Minibinder design against a bacterial helix-turn-helix domain protein

The target is a helix-turn-helix domain protein from bacteria.

Target sequence: MTTHRKRTNTDVRAEKDALYADLERGALTLGQATRRMRKIIGVSQAEYATQILKIYPRVLMAIENDRGNPTLETLEKVAKPFGLKVAFVREKPETREGEQ

Starting binder sequence: QSIFEKAIEAIQNASPEQLKEFKPYFEKLLEELEEKEEEGHGGDKIKRLKRYLKALLALIDIRLDAKEEEEEEEEEQD

Predicted starting complex, target first:
């Protein structure tokens, strides 16, 4: 792996596609998804909250830890940089055998 | 309001054509900062600026990637 290869659109695209696939499978909590979005961009919680999302850093920290009670408006701000919306998703019709 | 904050707002509001113009400009700035680090001028300020430029480039890539997907979808329908 060379250290001088320029990071390409493909690297960011691959991380975004993986995030979207996991969201569609229902594999991530809102906090896990939010943290992945921040890591893809590569900034601290304080930077992401104040400069990109325009929310208080403590609100972002709570969201990333699956705590608090964020408003729909706040979650829409979290979704916006990645072209996402807040909506309901249908659960799969079958529960896993042996887990219930 | 910082210069980084203003750059983020510009990227969020930019057209795909403007984003394609921003990208090489920020890449050139990042290369210049890397040269300064190799010359031994790599203080905390330069490391912070590099991190900010990398974040701006990632935002640009995310937005351009969305437009590229829309264009590919239209071509396949033809």
């Amino acid at each position: 792996m060379t250290t001088h290869r320029k990071r390409t659109n493909t690297d960011v695209r691959a991380e975004k596609d993986a995030l979207y696939a996991d969201l569609e499978r229902g594999a991530l909590t809102l906090g896990q998804a939010t943290r992945r979005m921040r890591k893809i961009i590569g900034v601290s919680q304080a930077e992401y909250a104040t400069q990109i999302l325009k929310i208080y850093p403590r609100v972002l920290m709570a969201i990333e830890n699956d705590r608090g009670n964020p408003t729909l408006e706040t979650l829409e701000k979290v979704a916006k940089p990645f072209g996402l919306k807040v909506a309901f998703v249908r659960e799969k019709p079958e529960t896993r055998e042996g887990e219930q | 309001q910082s210069i980084f904050e203003k750059a983020i707002e510009a990227i969020q509001n930019a057209s795909p054509e403007q984003l394609k113009e921003f990208k090489p400009y920020f890449e050139k700035l990042l290369e210049e900062l890397e040269e300064k680090e190799e010359e031994g001028h790599g203080g905390d300020k330069i490391k912070r600026l590099k991190r900010y430029l990398k974040a701006l480039l990632a935002l640009i890539d995310i937005r351009l990637d969305a437009k590229e997907e829309e264009e590919e979808e239209e071509e396949e329908q033809d």

Every structure and binding outcome here comes from prediction, and none has been measured.

The first step makes edits I8M and A66G, which are predicted to leave the interaction with the target much as it is. In the binder's first helix, Met8 lies against the target's Ile52 as Ile8 does, one hydrophobic side chain standing in for another. Position 66, in the third helix, makes no steady contact as alanine or glycine. Binder Leu59 and Asp65 stop packing against target Ile41 and Arg13, respectively. The starting design remains the baseline.

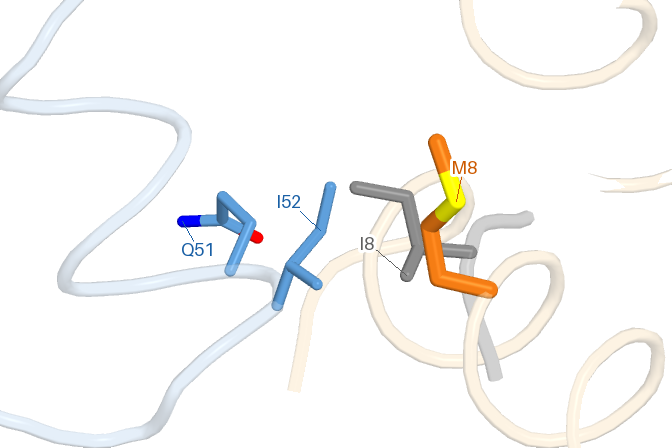
I8M beside target Gln51 and Ile52, with the old side chain in gray, the new one in orange and target residues in blue. In every panel, a dashed line is a polar contact in that particular model; the description keeps to bonds found in a majority of the models.

The variant with I8N and A55V should bind less tightly than the baseline. It cannot be placed confidently on the target, so only the old contacts offer clues. Polar asparagine may be a poor partner for target Ile52, and branched valine may crowd the third-helix spot where Ala55 grazes target Ile41 and Val43. Either edit could be responsible, and neither is kept.

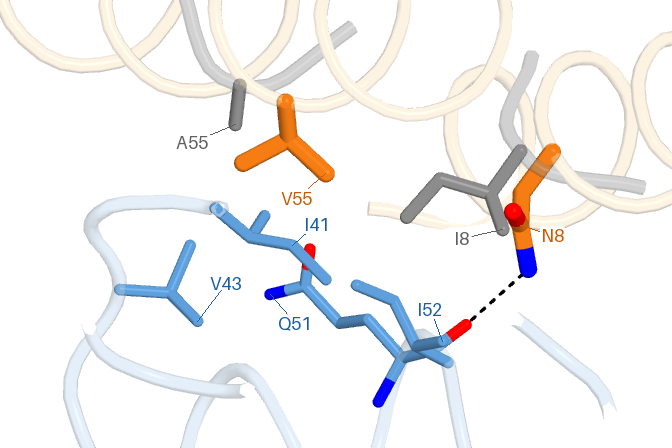
A55V and I8N with target Ile41, Val43, Gln51 and Ile52.

Next come A55R, I62W and E72K, and the predicted outcome is a steep decline. No reliable bound arrangement emerges. In the baseline's third helix, Ile62 sits against target Lys16 and Phe82, while Glu72 has no steady partner. Much larger side chains at 55 and 62 may not fit against the target, though the effects cannot be separated. The edits are dropped.

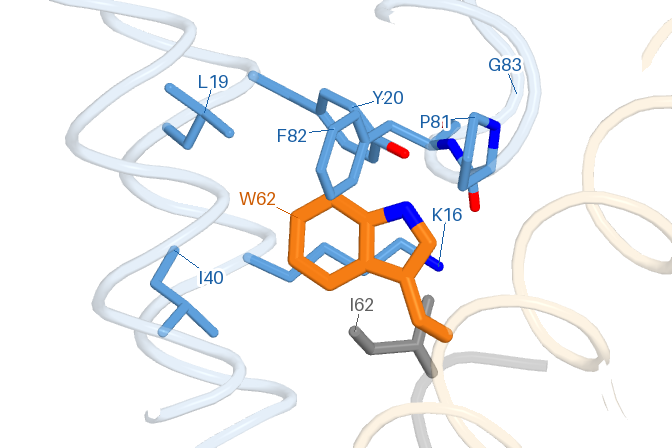
I62W among target residues including Lys16, Ile40 and Phe82.

Together, E9L, A55G and E69Y are predicted to weaken the interaction, and the binder's placement becomes uncertain. Leucine cannot form the salt bridge that Glu9, in the first helix, makes with target Lys54, and glycine at 55 may loosen the third helix. Tyrosine at 69 removes a negative charge near target Asp17, which sounds helpful, but any benefit is hidden. The baseline stands.

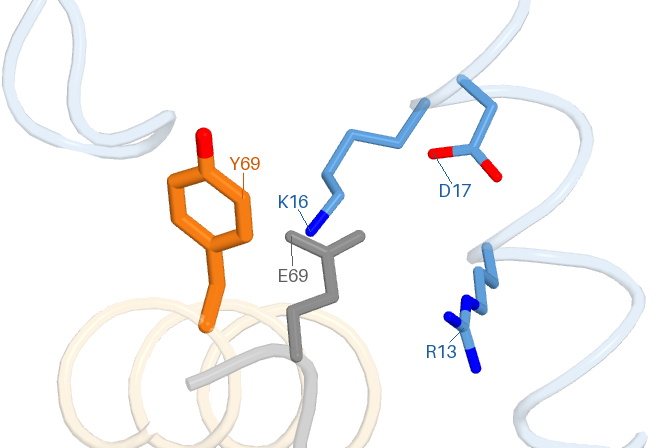
E69Y near target Arg13, Lys16 and Asp17, with the variant laid onto the earlier design's pose.

The variant carrying F4Q and E68K should bind less tightly than the baseline, and it too lacks a dependable docked structure. Phe4, early in the first helix, rests on target Gln51, and glutamine gives up that aromatic surface. Glu68, in the third helix, brushes target Arg13, where a lysine could be repelled. Both explanations are tentative, and both edits are set aside.

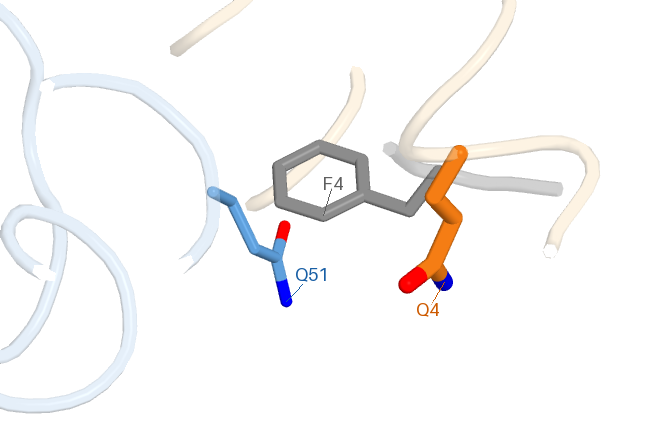
F4Q beside target Gln51.

The following step makes K54R alone, with no real change in predicted binding. The binder's Lys54, in the third helix, has no steady target contact, and arginine only skims target Ile41. The charge is conserved and little new surface is covered, which fits the result. The edit is not adopted at this step.

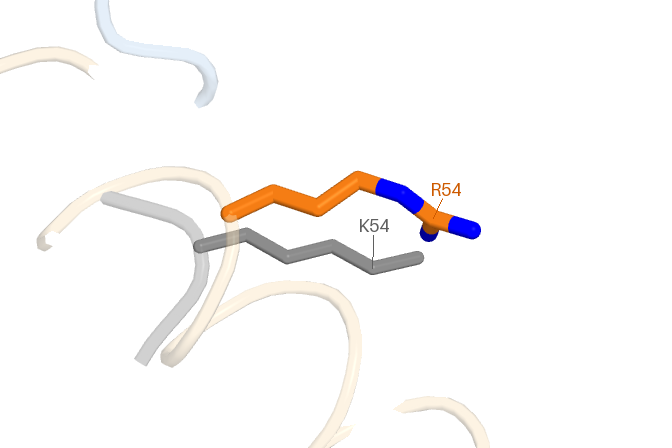
K54R on the binder, with no target residue close enough to be drawn.

E9Q is predicted to leave the interaction essentially alone. The salt bridge from binder Glu9 to target Lys54 gives way to a faint contact from neutral glutamine. That bridge therefore seems dispensable, which makes its loss a less likely explanation for the decline of the variant containing E9L. The baseline keeps Glu9.

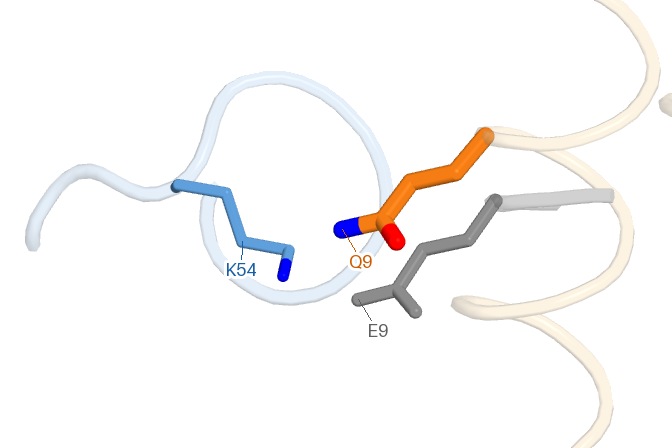
E9Q beside target Lys54.

The variant with R51E and K54R should bind about as well as the baseline. Arg51, in the binder's third helix, forms a salt bridge with target Glu47, whereas Glu51 finds no steady partner. Binder Arg54 now lies along target Arg7. Either the lost bridge contributes little or the new contact makes up for it. Neither edit is carried forward.

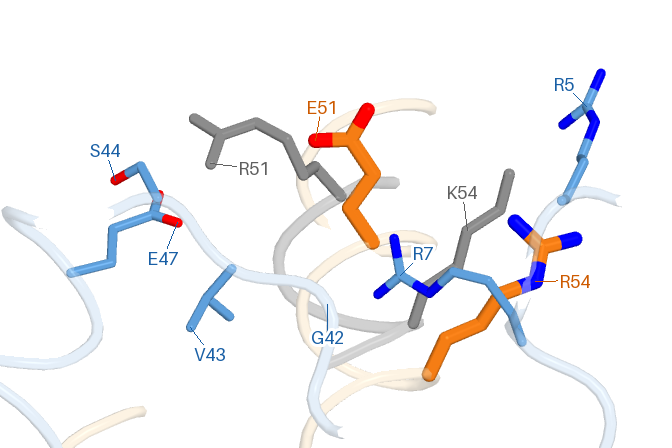
R51E and K54R near target residues including Arg7, Ser44 and Glu47.

The binder next receives A55E and E69V, and the predicted outcome is a decline, with no trustworthy position on the target. Glutamate at 55 would put a larger, charged group beside hydrophobic target Ile41 and Val43. That seems a likelier problem than removing Glu69 from near target Asp17, but the edits are not tested apart. Both are discarded.

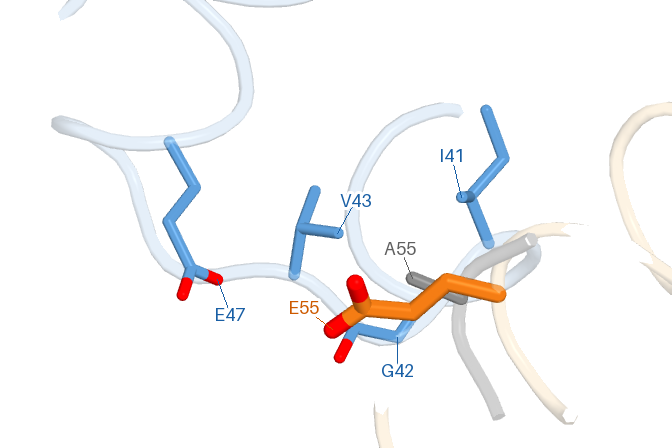
A55E beside target Ile41, Gly42, Val43 and Glu47.

E69P is predicted to make little difference to the interaction. Proline ends the like-charge pairing of binder Glu69 with target Asp17 and makes no steady contact itself. Even a helix-disrupting residue is tolerated this late in the third helix, which suggests that position 55 was the greater problem when the two positions changed together. The baseline is unchanged.

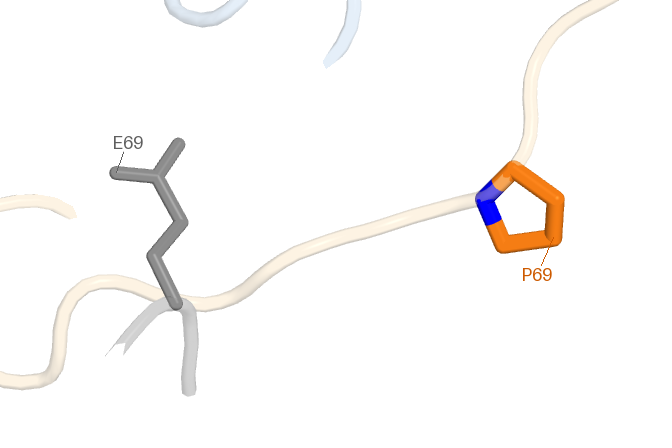
E69P, with the old binder laid onto the new pose and no target residue close enough to be drawn.

The A66V variant should bind more tightly than the baseline. Where Ala66 has no steady contact, valine reaches target Phe82 and Gly83, extending the third helix's hydrophobic contact onto a target loop. Nearby, binder Arg63 gains hydrogen bonds to the backbone of target Lys80 and Pro81, although Leu59 loses its packing on target Ile41. The modest extra bulk probably helps seat the helix against this loop. The variant becomes the baseline.

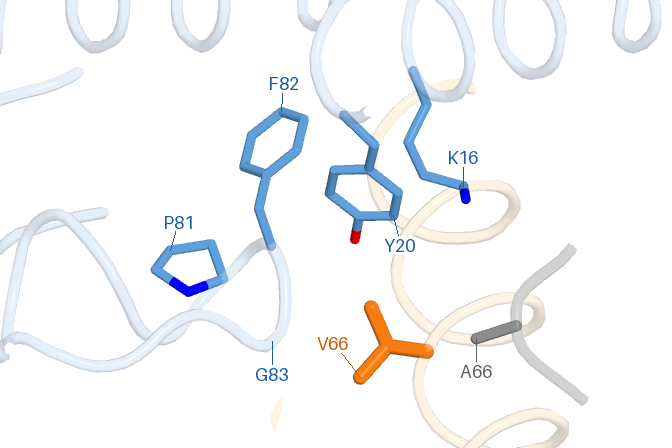
A66V among target Lys16, Tyr20, Pro81, Phe82 and Gly83.

The next step combines P16A and K54R, and predicted binding improves. Position 16, in the binder's second helix, has no steady target contact before or after, and position 54 loses its slight touch on target Ile41. Binder Leu59 packs against Ile41 again, but the edited residues' contacts do not explain the gain. K54R alone was neutral on the earlier baseline, hinting at an indirect effect of P16A without establishing one. Both edits enter the baseline.

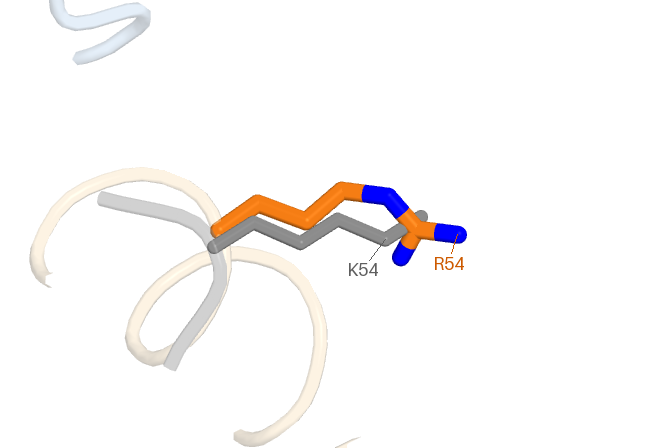
K54R on the binder, with no target residue near enough to be shown.

I8F and Q12E together are predicted to leave the interaction about where it is. Phe8 covers target Gln51 and Ile52, as Ile8 does in this baseline. Also in the first helix, Gln12 hydrogen-bonds to the backbone of target Ile52, while Glu12 instead rests against target Lys80. Binder Glu5 gains a hydrogen bond to target Gln51 involving the backbone, and Phe4 loses its hold on that residue. The exchanges appear to balance, and the edits are not kept.

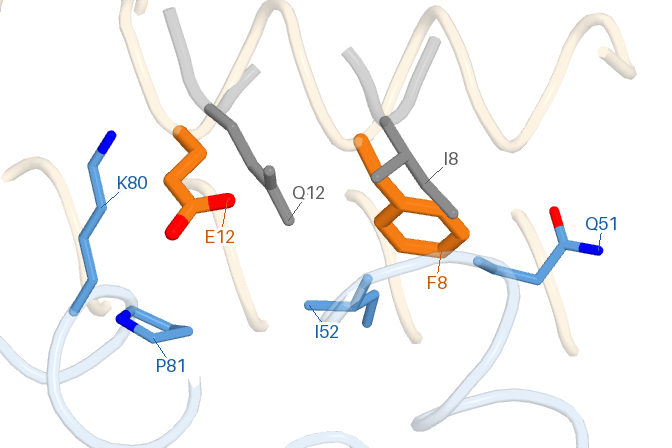
I8F and Q12E with target Gln51, Ile52, Lys80 and Pro81.

The variant with F4E, I8Y and E37Y should bind more tightly than the baseline. Tyr8 keeps the packing on target Gln51 and Ile52, and its ring and hydroxyl may suit that partly polar surface. Glu4 only grazes Gln51, so an aromatic residue at 4 is evidently unnecessary here. Position 37, in a binder loop, has no steady contact either way, and Leu59 again loses its packing on target Ile41. No single edit can be credited, and all three join the baseline.

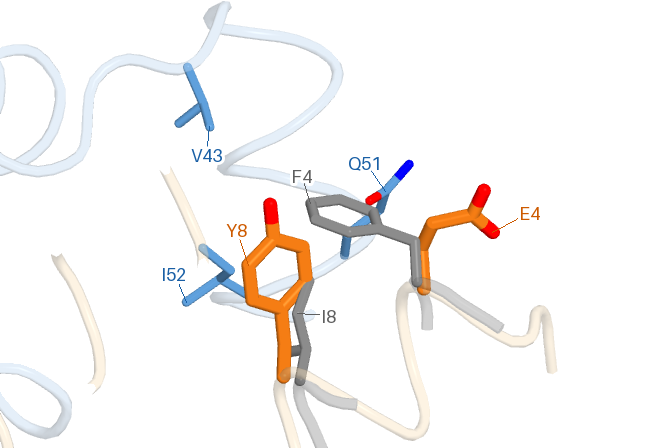
I8Y and F4E with target Val43, Gln51 and Ile52.

E5F and E34D follow, and the predicted outcome is a decline. Glu5, in the binder's first helix, packs against target Gln51 and forms a salt bridge with target Lys54. Phenylalanine keeps the packing but cannot pair with the charge. Position 34, in the second helix, makes no steady contact before or after, so the lost bridge is the likelier cause, although aspartate could also weaken that helix. The baseline is retained.

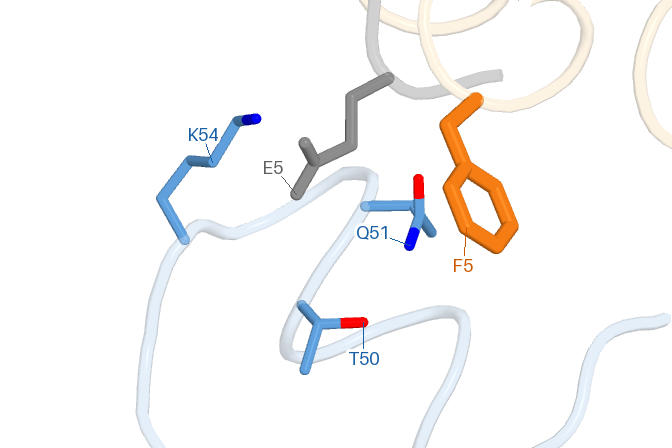
E5F beside target Thr50, Gln51 and Lys54.

K23M with E34R, both in the second helix, is predicted to leave the interaction largely alone. Binder Lys23 sits near the like-charged target Arg13, and methionine removes that pairing while just reaching target Asn9. Arg34, however, brings a positive charge near target Lys6, where Glu34 has no steady contact. One repulsion may simply replace another. Neither edit is adopted.

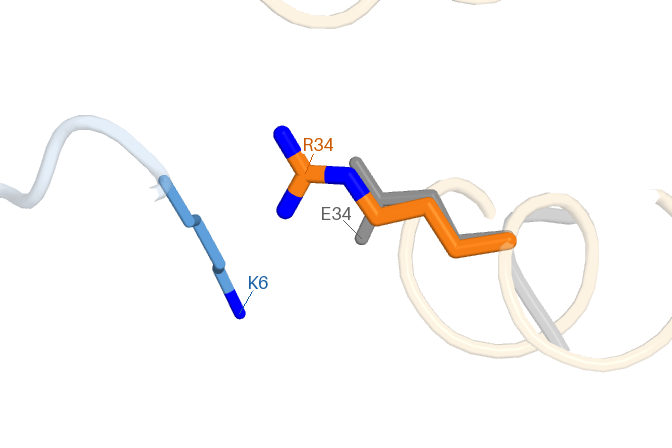
E34R near target Lys6.

The variant with A55S and E69K should bind more tightly than the baseline. Ala55 packs against target Ile41, whereas serine hydrogen-bonds to the backbone of Ile41 and Gly42. It stays small while adding a hydroxyl, a combination that valine, arginine, glycine and glutamate all lack. Position 69 has no steady contact before or after, and binder Asp65 no longer sits close to the like-charged target Asp17. Serine offers the clearer explanation, but lysine may contribute. Both edits are carried into the baseline.

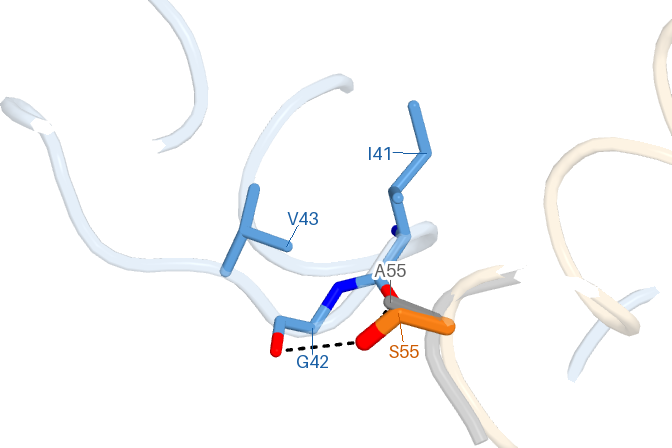
A55S beside target Ile41, Gly42 and Val43.

The binder then takes Q12A and V66R, and the predicted outcome is a sharp decline. Alanine forfeits the hydrogen bond from Gln12 to the backbone of target Ile52. Arg66 touches target Gly83 and hydrogen-bonds to its backbone, but loses valine's packing on Phe82. Binder Arg63 also loses its packing and hydrogen bond at target Pro81, while Ile62 gains contact with target Lys16. The variant with Q12E tolerated losing the Ile52 bond, so disruption around position 66 seems the likelier cause, though neither edit is isolated. Both are rejected.

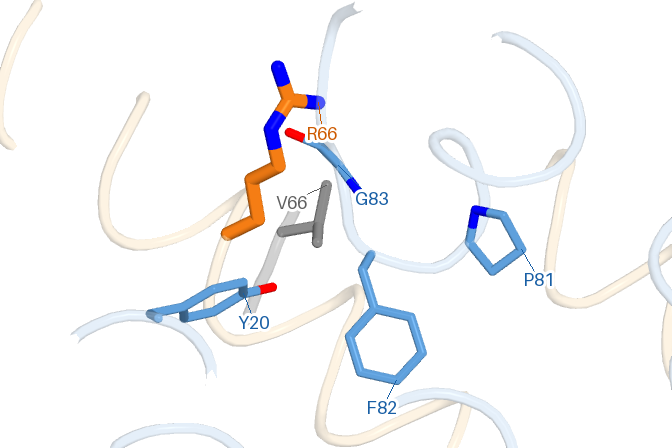
V66R among target Tyr20, Pro81, Phe82 and Gly83.

The best design overall carries F4E, I8Y, P16A, E37Y, K54R, A55S, A66V and E69K. It is predicted to bind far better than the starting design, and its interface is modelled with confidence.

Final binder sequence: QSIEEKAYEAIQNASAEQLKEFKPYFEKLLEELEEKYEEGHGGDKIKRLKRYLRSLLALIDIRLDVKEKEEEEEEEQD

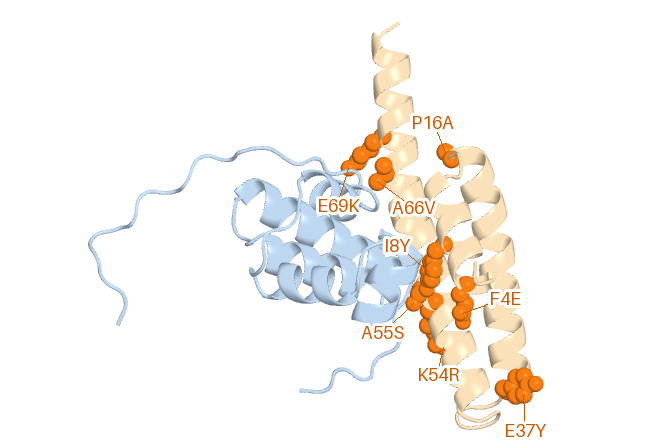
The final complex, with the target in pale blue, the binder in pale orange and side chains that differ from the start as orange spheres.

Against this target, the predictions favor a third helix with moderately sized hydrophobic side chains: Ala58 on target Val12 and Ile41, Ile62 on Ile40, Ile41 and Phe82, and Val66 on Phe82 and Gly83. Valine at 66 is the only edit that improves predicted binding when tried alone. Around this core, they favor hydrogen bonds to the target's backbone, from a small hydroxyl-bearing residue at 55 to Ile41 and Gly42, and from Arg63 to Lys80 and Pro81. Binder Asp65 and Arg51 pair with target Lys16 and Glu47, respectively, although the Arg51 bridge appears expendable.

In the first helix, the predictions favor a hydrophobic or aromatic residue at 8 over target Gln51 and Ile52, and an acidic residue at 5 facing target Lys54. Gln12 adds a hydrogen bond to the target's Ile52 backbone, while positions 9 and 69 of the binder appear tolerant. The choices to avoid are glycine or larger side chains at 55, tryptophan at 62, arginine at 66, asparagine at 8 and phenylalanine at 5, with the caution that each was tried only alongside other edits.